A lone phenylalanine, set in a loop with acidic residues nearby, marks this site on an anti-sigma factor antagonist from Streptomycetaceae. Beside it lie two helices, one beginning with a pair of serines and the other ending in a leucine and a threonine. The binder is a 66-residue miniprotein. All structures and outcomes here come from computation, and none has been measured.

Target sequence: MAPLAVEVRRTPSNAAVCTLSGDLDIETLEPAREALDHLLAQRPPALVVDLGRVDFCDSSGLNLLLQTRMAAAEADLPFHLAALSGPVRHLLELTGAKAVFTIHDTVDAALPADR

Starting binder: MSVSERLAAVFEQESRRYRRRRRRGAEDIIELVGGAVRLIFLALHPGASEAEFRRVYEEWERRARR

Here is the predicted structure of the unmutated complex.
């Protein structure tokens, strides 16, 4: 079983990119929550969550993404998901949550036009 | 798909995944799955009521106990 790895970077345009790798579930999600809360507090021009390396996501992981979306919206902060893995895509489709997120095929596609 | 059908499908998928991983006792898995799924559905499906969620949850819980 893979733990969750969380990597954060800022782009030249100062957008925040949070890359999650491994399992995003009730037992592993806390580092992701901490990173996303920290990034939201910095008020970047955009926050992108890269999900391409997420091998498993449960409803608790999805709740974290929904909570982050809500907090970003409250702060007028563009919030994007990028590079959905198969498991993440399936959960979003099964729950109906795919419709509430702005989703891009790649992180680059999610970045502001002035990159 | 109706809200009840989506709820049941998510409950079934989550139960299968948690059973396979064996991270927690059965009772903890039942409570954790129910709580997480409830928050998702009440947030995403404004027509889903606590009563509808409770009915689907109780049916799922009965099956999970065998």

The binder's first helix runs from target Leu94 past Ser59 and Asp58 to that phenylalanine, Phe56. Its second helix crosses from target Ile26 over Ser60 and Asn63 toward Thr95 and Leu66. Each candidate is made from the current lead and compared with it.

Arg21→Val + Ile40→Val is predicted to boost binding. At the end of the first helix, Val21 gives up a salt bridge to target Asp23 and finds no lasting partner. In the second helix, Ile40 lies against target Ser59, Leu62, Asn63 and Thr95, whereas Val40 meets Leu66, Thr95, Gly96 and Ala97. Binder Ala36 also gains Leu62. The smaller side chain may let the helix seat better, but the swaps cannot be separated, and both go into the lead.

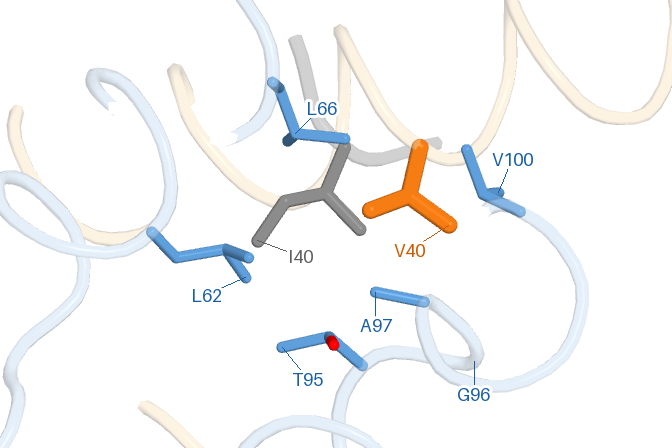
Ile40→Val near target Leu62, Leu66 and Thr95, with the old binder laid onto the new pose (old side chain gray, new orange, target residues blue). Here and below, any dashes link polar atoms that lie close in one sampled model; the text goes by what most predictions agree on, which may be fewer bonds.

Arg6→Leu + Glu14→Gln + Leu32→Asn underperforms in silico. Arg6, early in the first helix, hydrogen-bonds to the backbone of target Glu93 and Leu94, which a leucine side chain cannot do. Gln14 removes a like charge beside target Asp58 and keeps the bond to Ser59's backbone, but loses the one to its hydroxyl. Asn32 trades target Ile26 for a hydrogen bond to Ser60. Any of these losses could be responsible.

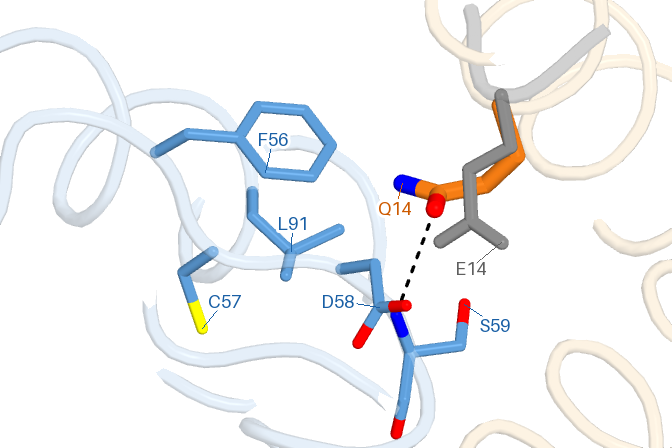
Glu14→Gln beside target Phe56, Asp58 and Ser59.

Leu44→Asp, on its own, is predicted to diminish binding. Leu44 ends the second helix against target Ala99 and Val100. Aspartate keeps only Val100, and binder Leu32 loses Ile26 farther away. A short, charged side chain probably suits this nonpolar patch poorly.

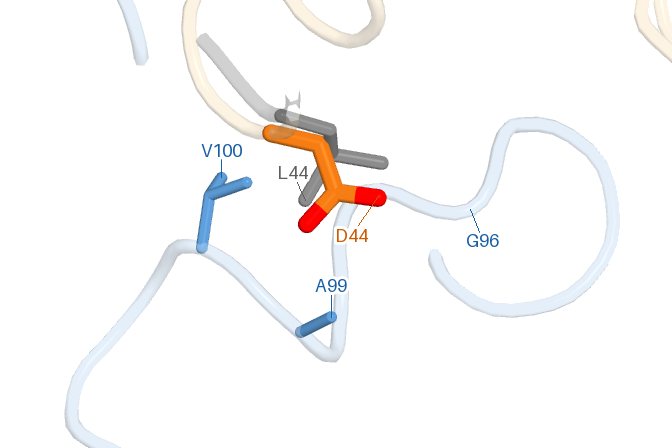
Leu44→Asp with target Gly96, Ala99 and Val100.

With Glu14→Lys + Leu44→Tyr, the binder is predicted to bind much more weakly, and no reliable complex emerges. Lysine looks like a natural partner for target Asp58, but it cannot accept hydrogen bonds from Ser59 as glutamate can. Tyrosine, meanwhile, may be too bulky for the spot by Ala99 and Val100.

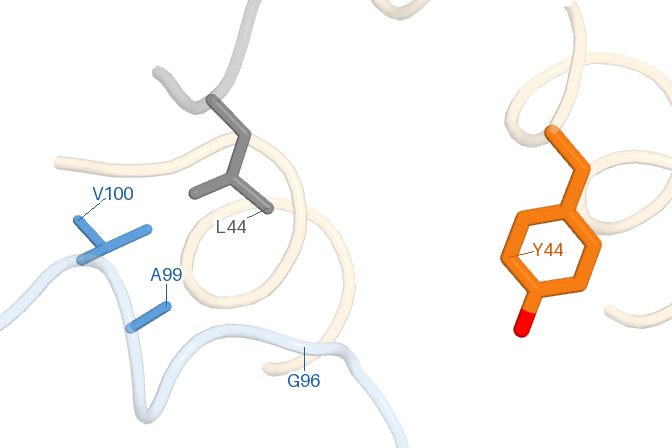
Leu44→Tyr, laid onto the earlier design's pose, near target Ala99 and Val100.

Val10→Ile + Ala43→His + Leu44→Glu underperforms badly in silico. Binder Val10 rests on target Leu94, while Ala43 and Leu44 share Val100. The swaps add bulk at the first two positions and charge at the third. The charge echoes the aspartate tried there, though the placement is too uncertain to assign blame.

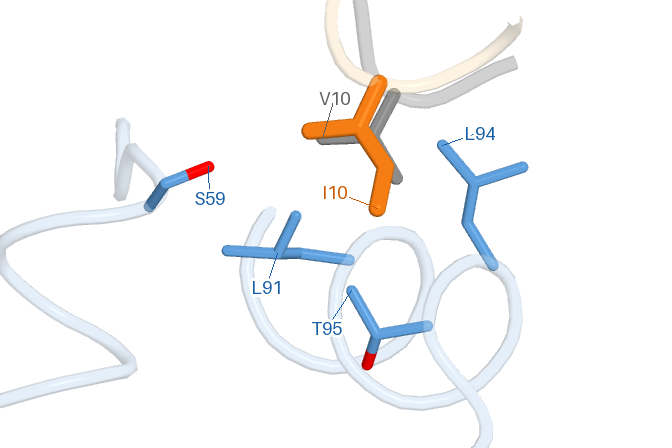
Val10→Ile among target Ser59, Leu91, Leu94 and Thr95.

Ala9→Gly + Glu14→Arg + Gly35→Tyr is predicted to diminish binding sharply, leaving no dependable pose. Glycine removes the methyl that touches target Leu94 and tends to loosen a helix. Arginine reverses the charge facing Ser59, and tyrosine puts a ring where the second helix only skims Asn63. Again, a positive charge at position 14 brings no evident rescue.

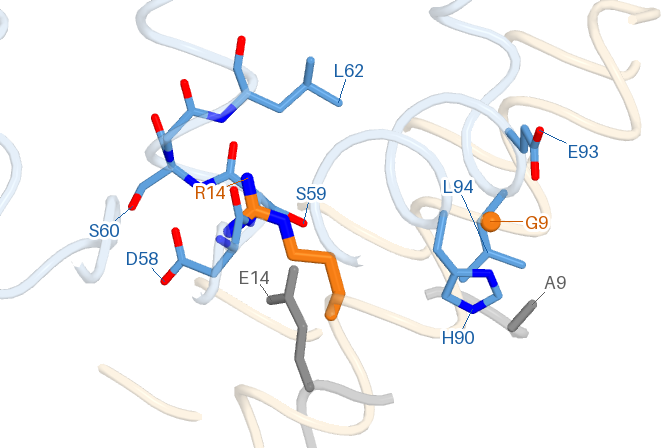
Glu14→Arg and Ala9→Gly, laid onto the earlier design's pose, near target Asp58, Ser59 and Leu94.

The single swap Val33→Ala is predicted to bind far more weakly, with no convincing docked arrangement. Val33, in the second helix, only grazes target Ser59, so its contacts do not explain the effect. It may support the packing between the binder's own helices.

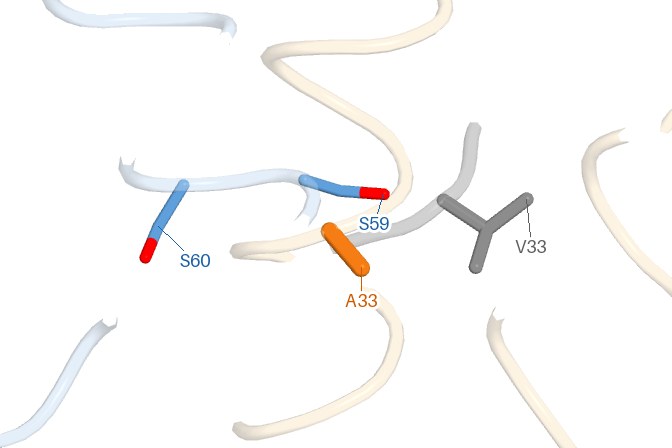
Val33→Ala, laid onto the earlier design's pose, beside target Ser59 and Ser60.

Arg6→Ala + Arg23→Phe + Val40→Leu falls well short, underperforming heavily in silico. Alanine cannot make Arg6's backbone hydrogen bonds, and phenylalanine in the binder's loop cannot form the salt bridge to target Glu27. Leucine may also crowd the space by target Leu66 and Thr95. The complex is too poorly defined to tell these apart.

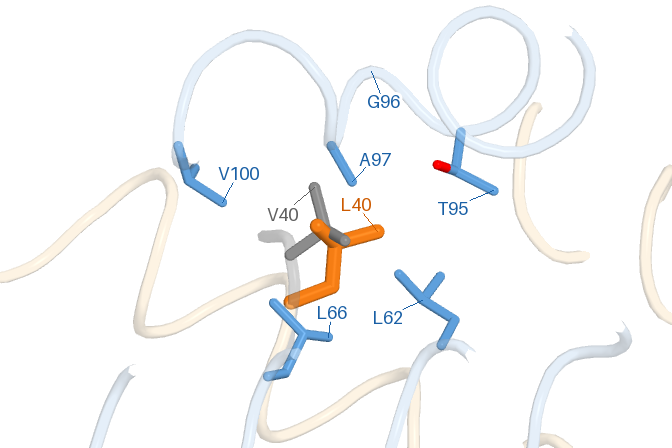
Val40→Leu with target Leu62, Leu66, Thr95 and Ala97.

Arg17→Tyr alone is predicted to boost binding greatly. The first-helix arginine touches target Phe56 and forms a salt bridge with Asp23. Tyrosine keeps Phe56 while lying against both Asp23 and Asp25 and hydrogen-bonding to each. A rigid ring tipped with a hydroxyl seems well matched to an aromatic neighbor edged by carboxylates. The pose shifts too: binder Met1 reaches target Leu94, Tyr18 meets Ile26 and Arg22 pairs with Asp25, while Arg23 lets go of Glu27. This becomes the current lead.

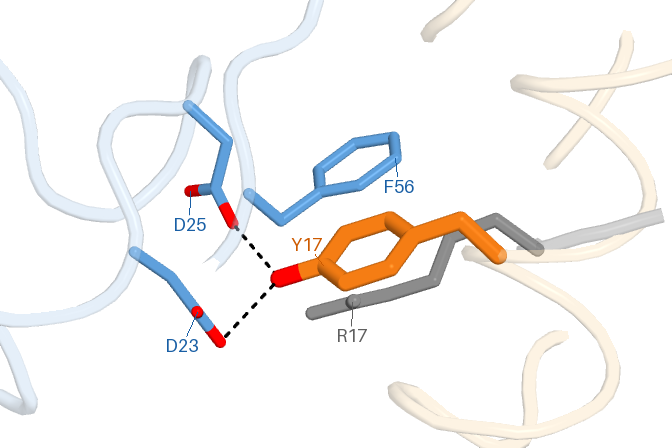
Arg17→Tyr with target Asp23, Asp25 and Phe56.

Arg6→Trp + Val40→Asn is predicted to bind more weakly. Tryptophan leans on target Leu94 and Thr95 but lacks arginine's backbone bonds. Val40, which in the shifted pose touches Ser59, Leu62 and Thr95, gives way to an amide that bonds to Asn63 and the Ser59 backbone. Binder residues 40, 41 and 44 all lose Thr95, and the new polar contacts apparently do not cover the combined losses.

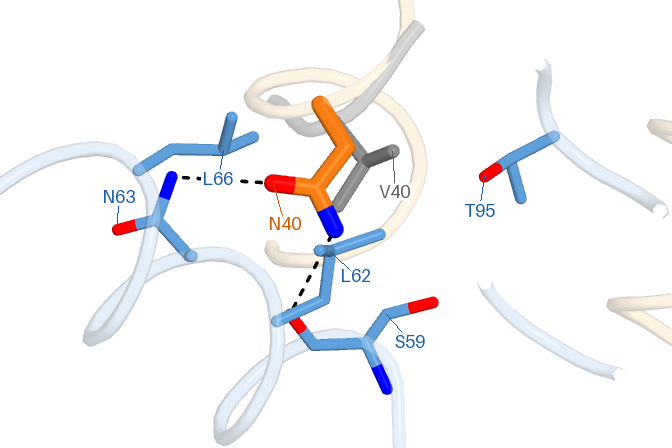
Val40→Asn among target Ser59, Leu62, Asn63 and Thr95.

Gln13→Leu + Ala36→Ile + His45→Tyr outperforms the current lead in silico. Leu13 exchanges a hydrogen bond to target His90 for nonpolar contact with Phe56, His90 and Leu94. Ile36 still covers Ser59 and Ser60 and extends to Asp58, though the backbone bond to Asn63 is gone. Tyr45, just past the second helix, preserves histidine's bond to the Thr95 backbone. Burying more surface is a plausible reason for the gain, but no swap is isolated, and all three are carried forward.

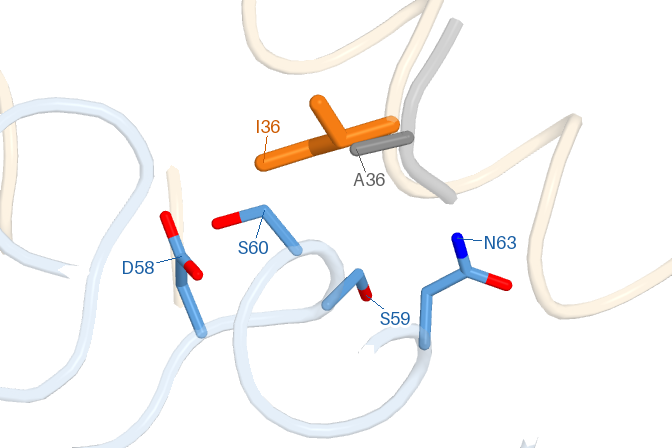
Ala36→Ile with target Asp58, Ser59, Ser60 and Asn63.

Arg6→Tyr + Glu14→Asn + Arg22→His is predicted to diminish binding severely, and the binder finds no trustworthy position. Each swap disturbs a polar contact: Arg6 with the target's Glu93 and Leu94 backbone, Glu14 with Ser59, and Arg22 with Asp25, Glu27 and the Ala2 backbone. Asparagine may be too short, and a mostly neutral histidine is a poor substitute in salt bridges.

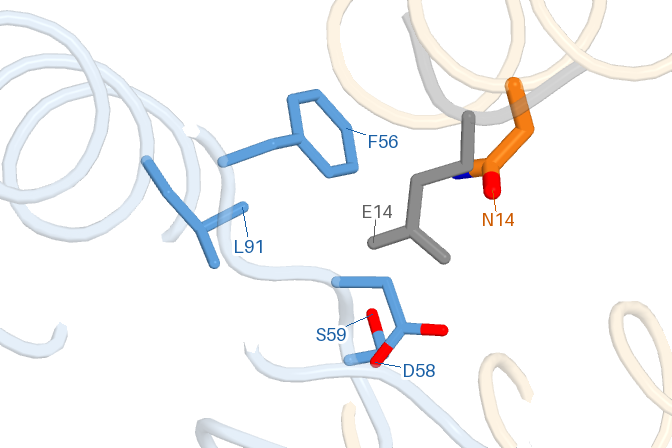
Glu14→Asn, laid onto the earlier design's pose, near target Phe56, Asp58 and Ser59.

Arg6→His by itself underperforms by a wide margin in silico, with no well-defined complex. This isolates the arginine. Target Glu93 and Leu94 sit near the end of a helix, where backbone carbonyls are exposed, and a long, positive hydrogen-bond donor can cap them. Histidine probably lacks both the reach and the charge.

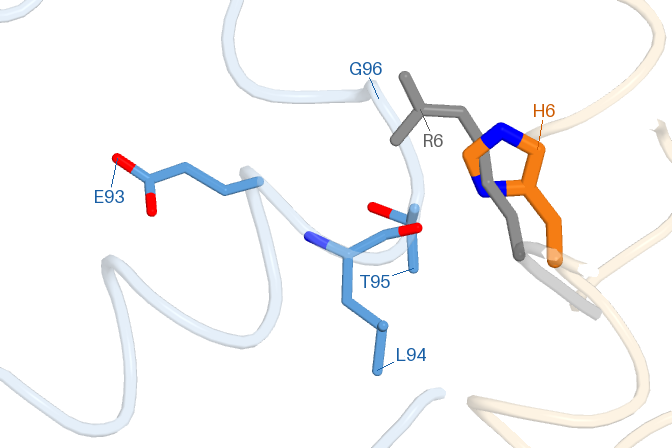
Arg6→His with target Glu93, Leu94, Thr95 and Gly96.

For Arg6→Ser + Tyr18→His + Tyr45→Gln, binding is predicted to be much weaker, and the pose is unresolved. Tyr18 normally lies on target Ile26 and hydrogen-bonds to Asp58, a span histidine may not manage, while Tyr45 bonds to the Thr95 backbone. Losing Arg6 could be enough to account for the result, so it says little about either tyrosine.

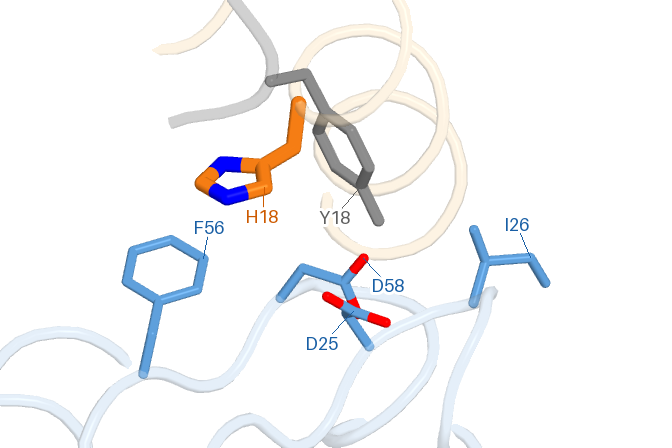
Tyr18→His, laid onto the earlier design's pose, near target Ile26, Phe56 and Asp58.

Arg6→Gln + Val37→Met is predicted to diminish binding markedly. Glutamine can donate hydrogen bonds, yet here it merely brushes target Leu94, Thr95 and Gly96. Met37, like the valine before it, has only glancing contact with Ser59. Binder Leu13, Ile36 and Phe41 lose His90, Asp58 and Thr95 respectively, suggesting that both helices loosen.

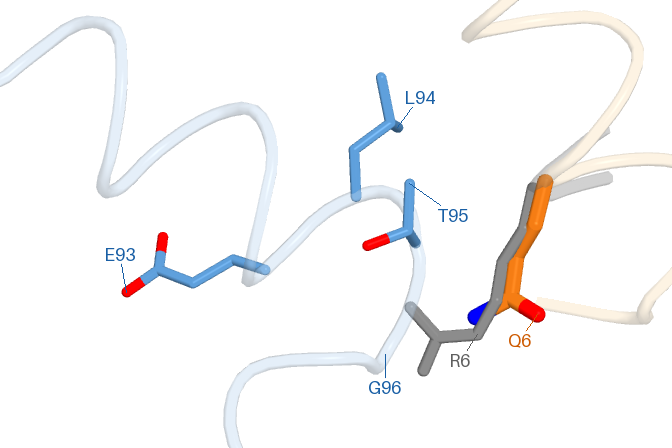
Arg6→Gln beside target Glu93, Leu94, Thr95 and Gly96.

Tyr17→His + Arg22→Pro + Leu42→Met underperforms substantially in silico. His17 keeps target Phe56 and a bond to Asp25 and touches target Met1, but it loses Asp23. Proline abandons Arg22's salt bridges and may distort the end of the first helix. Position 42 stays clear of the target either way, so the weaker hold on the acidic loop is the likelier cause.

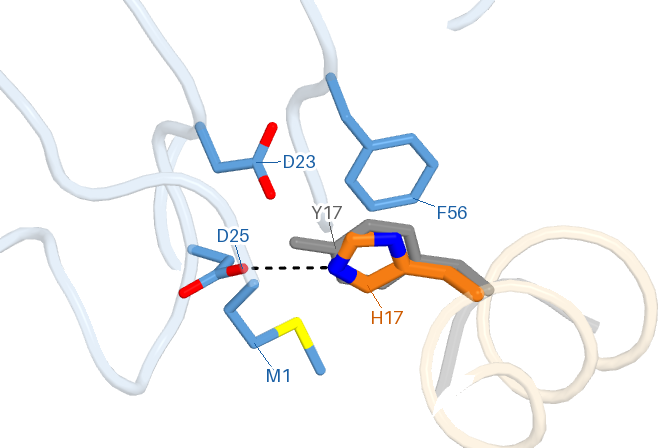
Tyr17→His with target Met1, Asp23, Asp25 and Phe56.

Ala26→Val + Glu27→Asp + Ile36→Asn leaves predicted binding about the same, and the lead is unchanged. Binder positions 26 and 27, at the start of the second helix, have no persistent target contact before or after. Asn36 loses target Asp58 but still covers Ser59 and Ser60, while binder Leu44 regains Val100. This serine-lined surface seems to accept a polar side chain about as well as a nonpolar one.

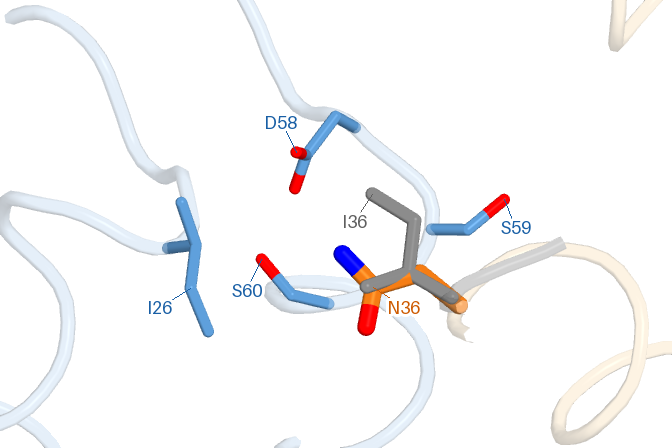
Ile36→Asn near target Asp58, Ser59 and Ser60.

Arg23→Gly + Leu32→Arg is predicted to bind more weakly. Arg32 keeps leucine's contact with target Ile26 and adds a salt bridge to Glu27, while binder Ile36 moves from Asp58 toward Asn63. Binder position 23 is off the interface in both designs. The contacts offer no clear explanation, though glycine may make the connecting loop too flexible.

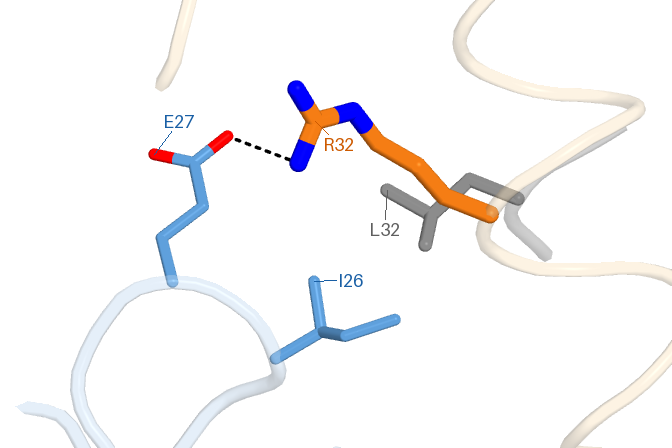
Leu32→Arg with target Ile26 and Glu27.

The best design overall carries Gln13→Leu + Arg17→Tyr + Arg21→Val + Ala36→Ile + Ile40→Val + His45→Tyr. It is predicted to bind far more tightly than the starting binder, with a confidently modelled interface.

Final binder: MSVSERLAAVFELESRYYRRVRRRGAEDIIELVGGIVRLVFLALYPGASEAEFRRVYEEWERRARR

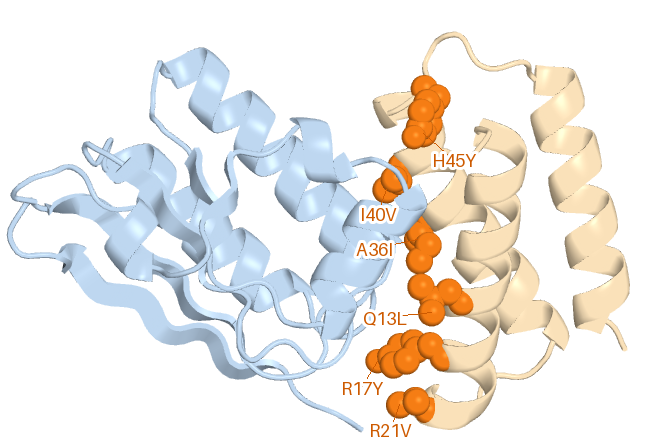
The whole final complex, with the target pale blue, the binder pale orange and side chains that differ from the start as orange spheres.

The predictions favor a binder held at both ends of its first helix. At one end, position 6 wants arginine against the target's Glu93 and Leu94 backbone, and every candidate that replaces it does worse. At the other, position 17 wants tyrosine to meet Phe56, Asp23 and Asp25 together. Between them, the favored design covers target Leu94 with nonpolar Ala9, Val10 and Leu13 and keeps Glu14 bonded to Ser59 despite the nearby Asp58. Tyr18 engages Asp58 and Arg22 pairs with Asp25 and Glu27. The support for these positions is less direct, since they change only alongside others.

On the second helix, the predictions favor valine at 33, a compact nonpolar side chain at 40 and leucine at 44, with leucine at 32 against target Ile26 and a hydrogen-bond donor at 45 for the Thr95 backbone. Position 36 appears more forgiving. They argue against an acid at 44, against trimming Val33 just because it makes little target contact, and against assuming that an extra salt bridge or hydrogen bond will improve a design.